# Mutating a minibinder against a plasmid stabilization system protein

The target was a plasmid stabilization system protein from Methanoregulaceae, possibly a single domain of it.

Target sequence: MTWTTLWSPHAIRNAKQIPRPVLFRIRDDLLALAREPDPRRSLKKIKGQSTGTVYSHRVGEYRVILDIGQDYFVILVIDLGHRKHICRDL

Starting binder: QDIDEMLKKGEGGKEEQIKIFEKNFRKQNGDDEEKLEKAKKKLKKLFKKGMFSMEPFFDALENQ

Here is the predicted structure of the unmutated complex.
Amino acid sequence: MTWTTLWSPHAIRNAKQIPRPVLFRIRDDLLALAREPDPRRSLKKIKGQSTGTVYSHRVGEYRVILDIGQDYFVILVIDLGHRKHICRDL
Amino acid sequence: QDIDEMLKKGEGGKEEQIKIFEKNFRKQNGDDEEKLEKAKKKLKKLFKKGMFSMEPFFDALENQ
Repeated sequence: MTWTTLWSPHAIRNAKQIPRPVLFRIRDDLLALAREPDPRRSLKKIKGQSTGTVYSHRVGEYRVILDIGQDYFVILVIDLGHRKHICRDL
Repeated sequence: QDIDEMLKKGEGGKEEQIKIFEKNFRKQNGDDEEKLEKAKKKLKKLFKKGMFSMEPFFDALENQ
């Protein structure tokens, strides 16, 4: 099973500010995730949304926020950054 | 800097990404054309929203 991984413009912009070793670690983790039959099983659920659930994956002090398009096998990287800044919505 | 330009264009990567998506979809789901076209329509909507593959960026960095 090989899922397609796409990145939002926001996540792409933030990726440029991530230390390169961390960024490649995130890429490797996403590649491993994309090979799983159901990537959601390897992710931490954050909070429900009106249309779906958002997931979190941690790499060191950084966090990756993901959406999963299960019916068309796409992993969406919707945000990433230092974990102090990602889950501080309120 | 040039990566921003490449990613913002999006045009150079879309058709390639659709071909890769189609290959992977057929490998896993067979030749169900109806399912494939439905999935491709959803993928194209994501491209219109500015979602793109970062693989060209990672490939460029690895080949430095």

All structures and effects on binding described here were predicted by computation, and none was measured.

## Helix 2, the loop and neighboring contacts

The first binder mutant, L46→I + M51→W, was predicted to bind about as well as the start and was not kept. In helix 2, isoleucine still met target Y72 and L76 but lost target L6. In the loop, tryptophan retained methionine's contacts with target L6 and S8 and added W7, P9, L76, V77 and I78, with no net benefit for the pair.

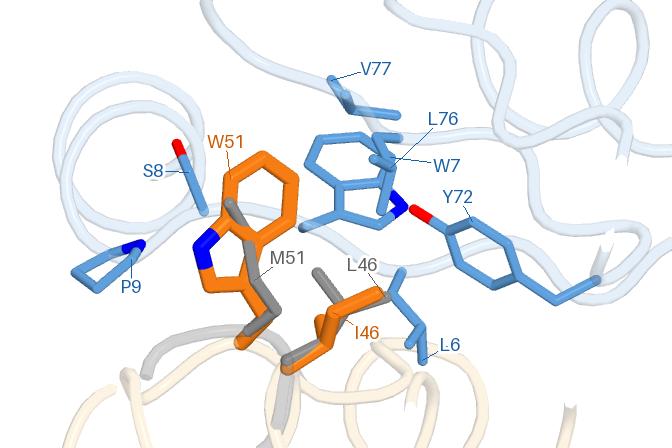
Binder M51→W + L46→I near target L6, W7, P9, Y72 and L76, with old side chains gray, new ones orange and target residues blue. Dashes in these pictures mark polar contacts in a single prediction; the text counts only contacts that most of the models share.

F47→G + E62→D was predicted to bind worse than the start. Binder F47 had rested on target L6, while binder E62 had touched target F24 and formed a salt bridge with target R27. The mutant could not be placed reliably, so the missing ring and shorter acid were only possible causes.

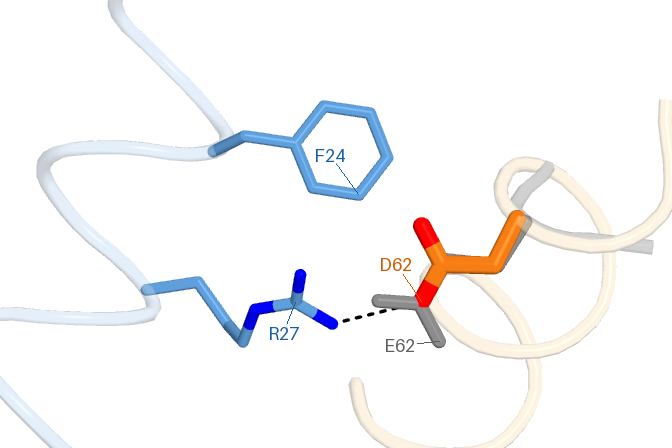
Binder E62→D beside target F24 and R27.

G50→K + F52→I was predicted to be tolerated, without gain, and was set aside. Lysine, like glycine, only grazed target W7 and P9. Isoleucine added contact with target I12 and preserved the hydrogen bond to target W7, which joins the two backbones and needs no aromatic ring.

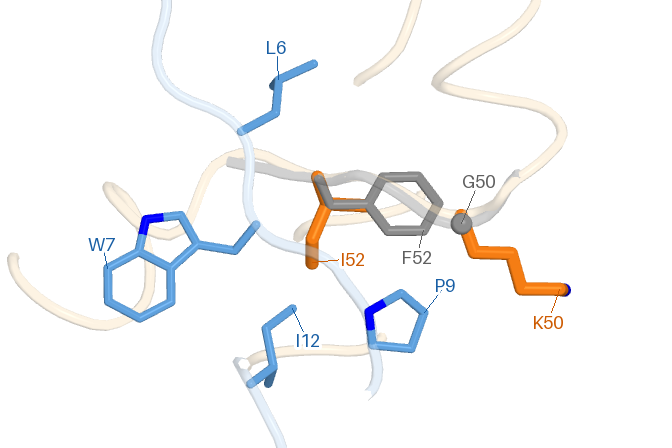
Binder F52→I + G50→K with target L6, W7, P9 and I12.

The calculation disfavored F47→L + M51→L. Both original side chains had lain against target L6, and the methionine also reached target S8. Leucine is hydrophobic too, so shape may have mattered, but there was no dependable model of the complex to check.

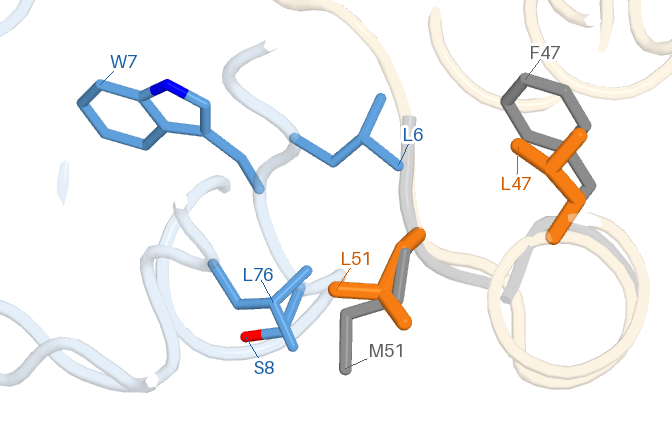
Binder M51→L + F47→L with target L6, W7, S8 and L76.

Q28→L + L46→I was expected to be a weaker binder. Binder position 28 stayed against target M1, but I46 again lacked the contact with target L6, and the salt bridge from binder E55 to target R27 disappeared. Either loss could have contributed.

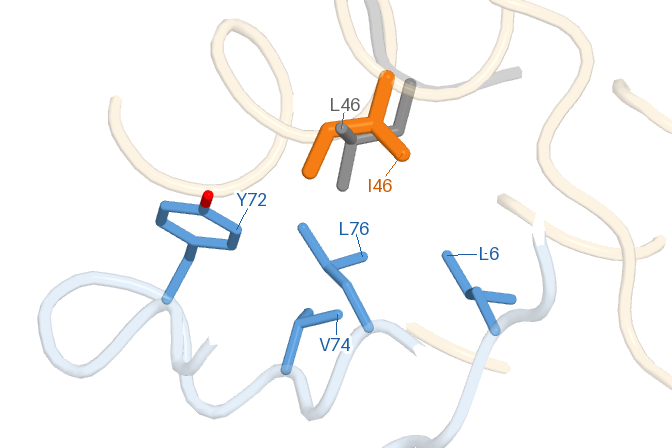
Binder L46→I among target L6, Y72, V74 and L76.

L46→S + E55→W was predicted to weaken binding. No trustworthy arrangement emerged. Small, polar serine would probably cover target L6, Y72 and L76 poorly, and tryptophan cannot replace glutamate's charge pairing with target R27.

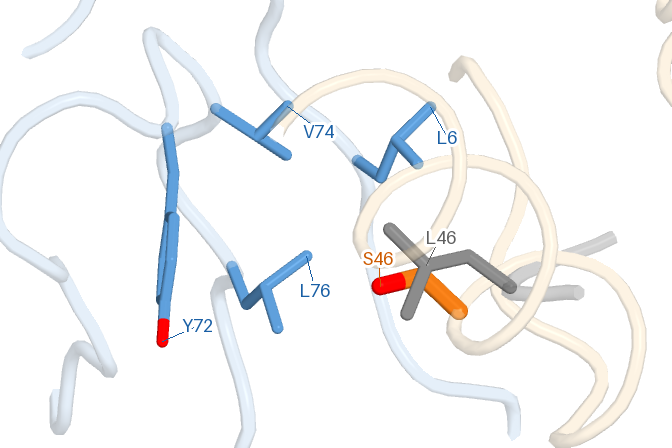
Binder L46→S among target L6, Y72, V74 and L76.

L46→I + M51→Q was predicted to bind far worse, leaving the start as the best design so far. Its placement was uncertain, but it differed from the tolerated first mutant only at binder position 51. This suggested that the surface around target L6 suits a large hydrophobic group much better than a polar amide.

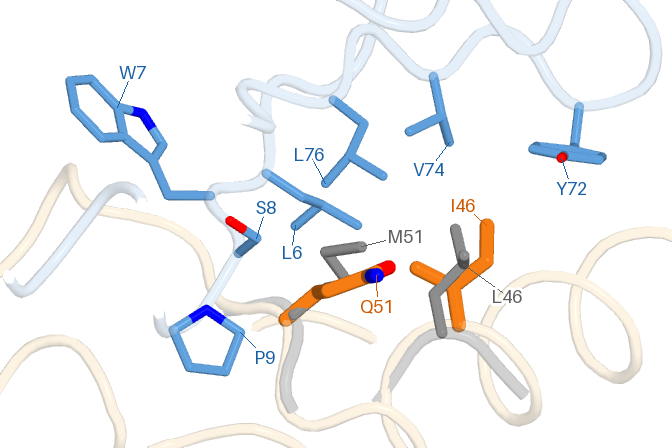
Binder M51→Q + L46→I near target L6, W7, S8, Y72 and L76.

## Helix 3 and the target's strands

F25→H + M54→H was predicted to bind better and became the best design so far. Binder M54 had touched target W7 and I12. The histidine lay against target T5, W7, R27, L30 and L31, paired its backbone with that of T5, and hydrogen-bonded to W7 and the R27 backbone. A compact ring with polar nitrogens can pack and hydrogen-bond at once, which plausibly explained the gain, although neither mutation was tested alone.

Binder H25 only brushed target F73, where phenylalanine had packed. Binder F57 gained contact with target W7 and I12, while binder E55 lost its salt bridge to target R27 and binder L61 left target F24.

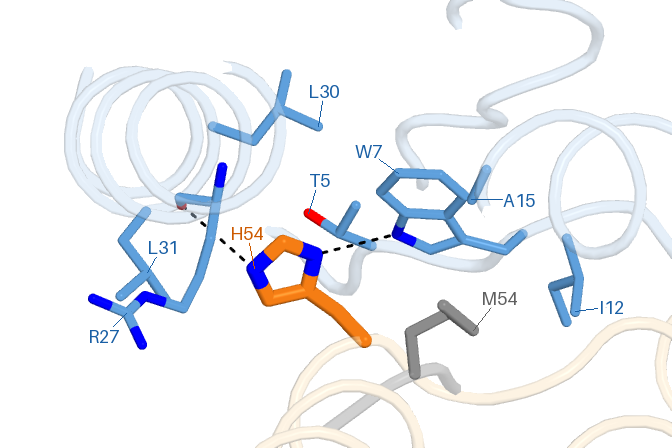
Binder M54→H with target T5, W7, I12, R27, L30 and L31.

On this new background, F21→T + F52→S was predicted to be very damaging. Threonine gained a hydrogen bond to target T4, and serine kept the backbone bond to target W7 but lost contact with target I12. Binder H54's hydrogen bonds also vanished, suggesting that a hydrophobic residue at 52 helps seat it.

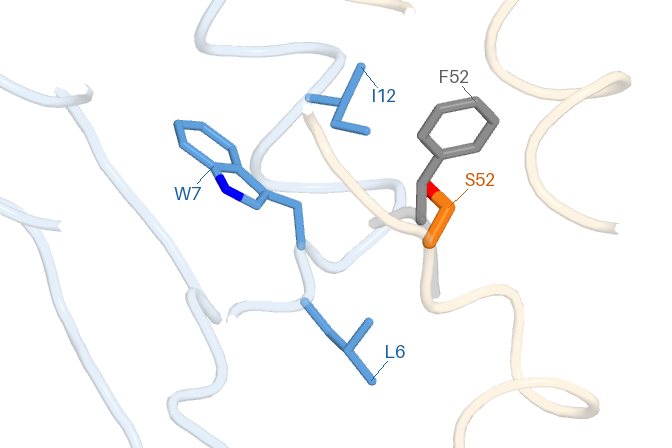
Binder F52→S beside target L6, W7 and I12.

D4→V + M51→E was strongly disfavored by the calculation. Valine removed the charge that had paired with target K16, and glutamate introduced one where methionine had covered target L6. Both were plausible penalties, though the bound geometry remained unresolved.

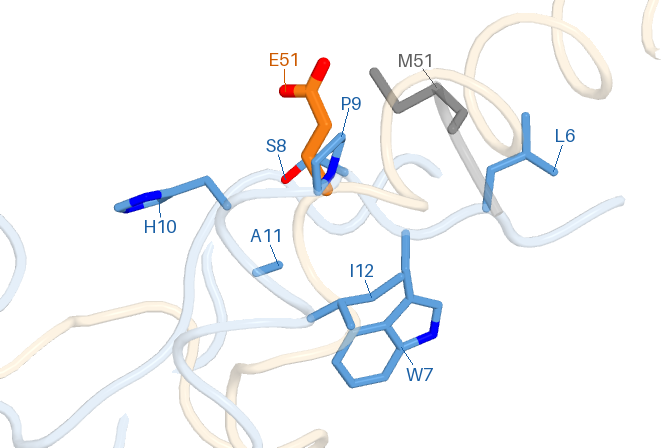
Binder M51→E, laid onto the earlier design's pose, near target L6, W7, S8 and P9.

A39→E + F58→E left predicted binding about unchanged and was not adopted. Binder position 39 still met target Y72. Binder F58 had nestled among target W7, L23, F24 and R27, whereas E58 merely skimmed target L90. The binder sat differently, so this did not show that the original site accepts an acid.

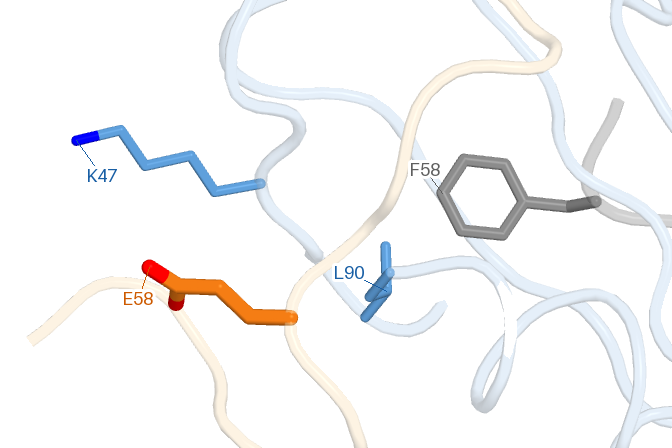
Binder F58→E near target K47 and L90, with the old binder laid onto the new pose.

A39→Y + L61→F was expected to be a much weaker binder. Tyrosine traded target Y72 for V74 and a hydrogen bond to T4, and phenylalanine made firmer contact with target L23. However, binder K42 lost its salt bridge to target D71, binder L46 left target Y72, and binder H54 lost its backbone bond to target T5. The added bulk may have displaced more valuable contacts.

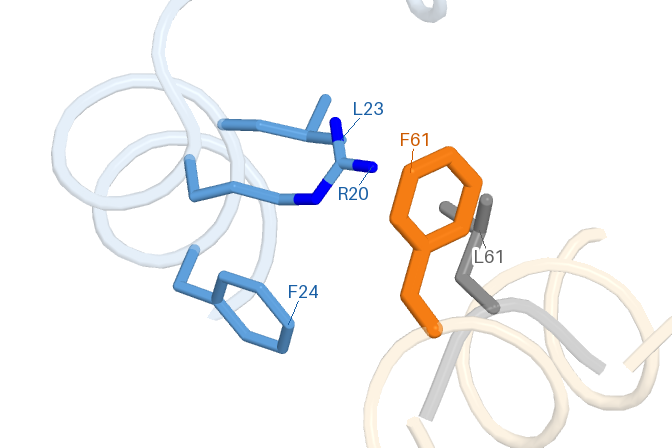
Binder L61→F beside target R20, L23 and F24.

K49→Y + H54→W was predicted to weaken binding greatly. Binder K49 had scarcely reached target P9, whereas binder H54 was closely surrounded and hydrogen-bonded. Tryptophan was probably too large for histidine's site, although no reliable structure was obtained.

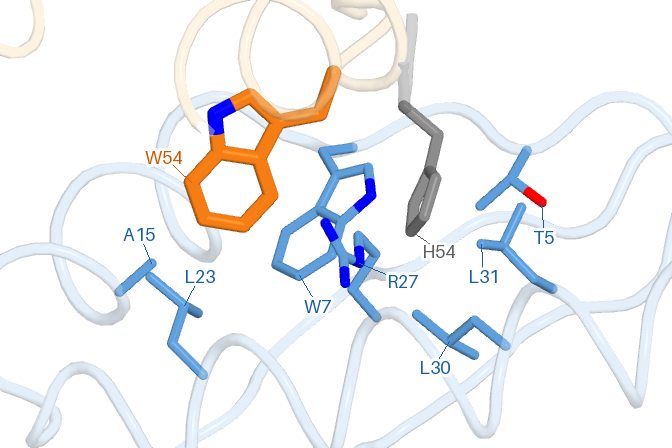
Binder H54→W among target T5, W7, R27, L30 and L31.

## Helices 1 and 3 and the loop

The calculation heavily disfavored Q28→F + F58→L. It left the binder's position in doubt. Leucine may have underfilled the space among target W7, L23, F24 and R27, or the new ring may have fitted poorly where glutamine had met target M1.

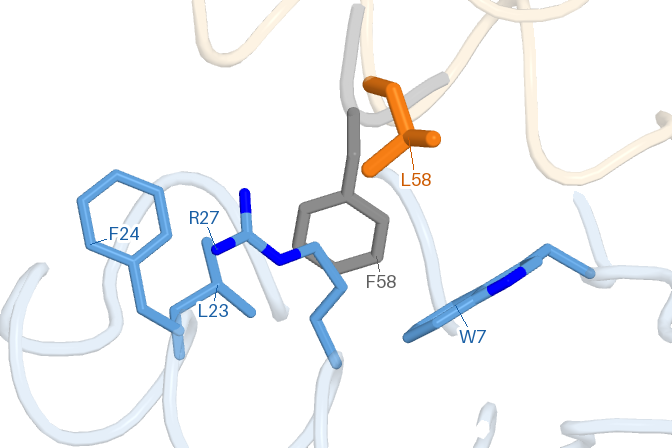
Binder F58→L with target W7, L23, F24 and R27.

N29→A + F57→L was predicted to be advantageous and was carried forward. Both smaller side chains kept their partners: target F73 for alanine, and target W7 and I12 for leucine. Binder F21 settled against target Y72, binder N24 met target T2, and binder Q28 hydrogen-bonded to that threonine's backbone, while binder L7 lost target I12. Trimming may have let helix 1 sit more favorably.

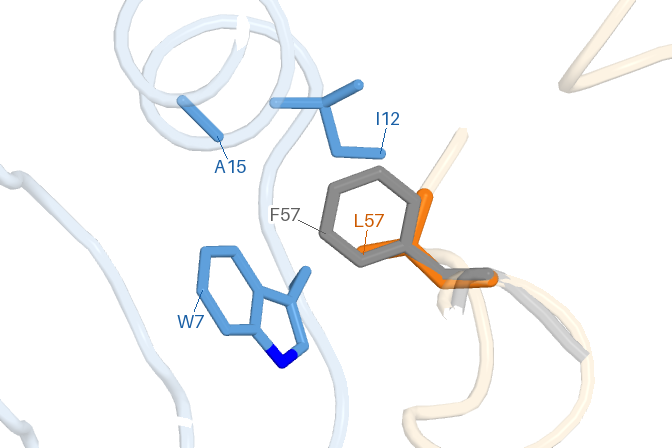
Binder F57→L near target W7, I12 and A15.

Added to that design, Q28→L + F52→V was predicted to strengthen binding and was kept. Leucine gave up the hydrogen bond to target T2 but added W3 to its contacts with target M1 and F73, a hydrophobic group that plausibly suits it. Valine preserved the backbone bond to target W7 and the contact with I12, while binder F21 lost target Y72. Since Q28→L had earlier appeared in a disfavored mutant, the background or the accompanying mutation evidently mattered.

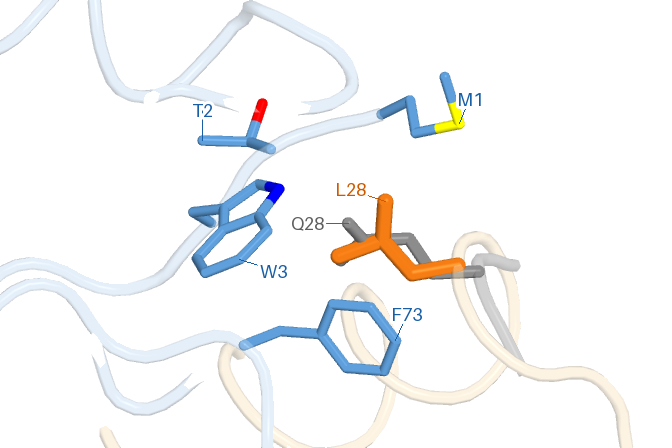
Binder Q28→L with target M1, T2, W3 and F73.

## The whole interface

The best design overall carried F25→H + Q28→L + N29→A + F52→V + M54→H + F57→L and was predicted to bind far better than the start, with a confidently modelled interface.

Final binder: QDIDEMLKKGEGGKEEQIKIFEKNHRKLAGDDEEKLEKAKKKLKKLFKKGMVSHEPLFDALENQ

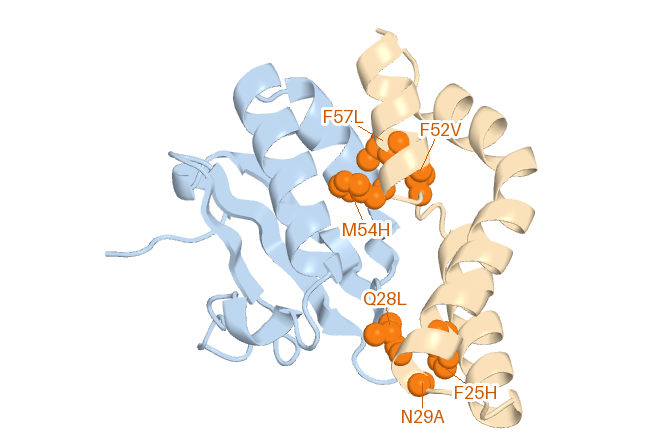
The final complex, with the target pale blue, the binder pale orange and side chains that differ from the start as orange spheres.

The predictions favor a binder that pairs its backbone with target T5 and W7 through positions 54 and 52, with histidine at 54 and a hydrophobic residue such as valine at 52. Nearby, they favor binder L57 against target W7 and I12. The best design also retained binder F58 and E62 against target F24 and R27.

Along the target's strands, the predictions favor covering L6 with binder L46, F47 and a large hydrophobic residue at 51, and keeping binder K42 paired with target D71. Binder L28 and a small A29 appear to suit the patch around target F73.

They argue against glutamine or glutamate at binder position 51, serine at 46 or 52, tryptophan at 54, and bulk that adds contacts at the expense of backbone pairing. Because mutations came in pairs, most of these single-position preferences remain inferences.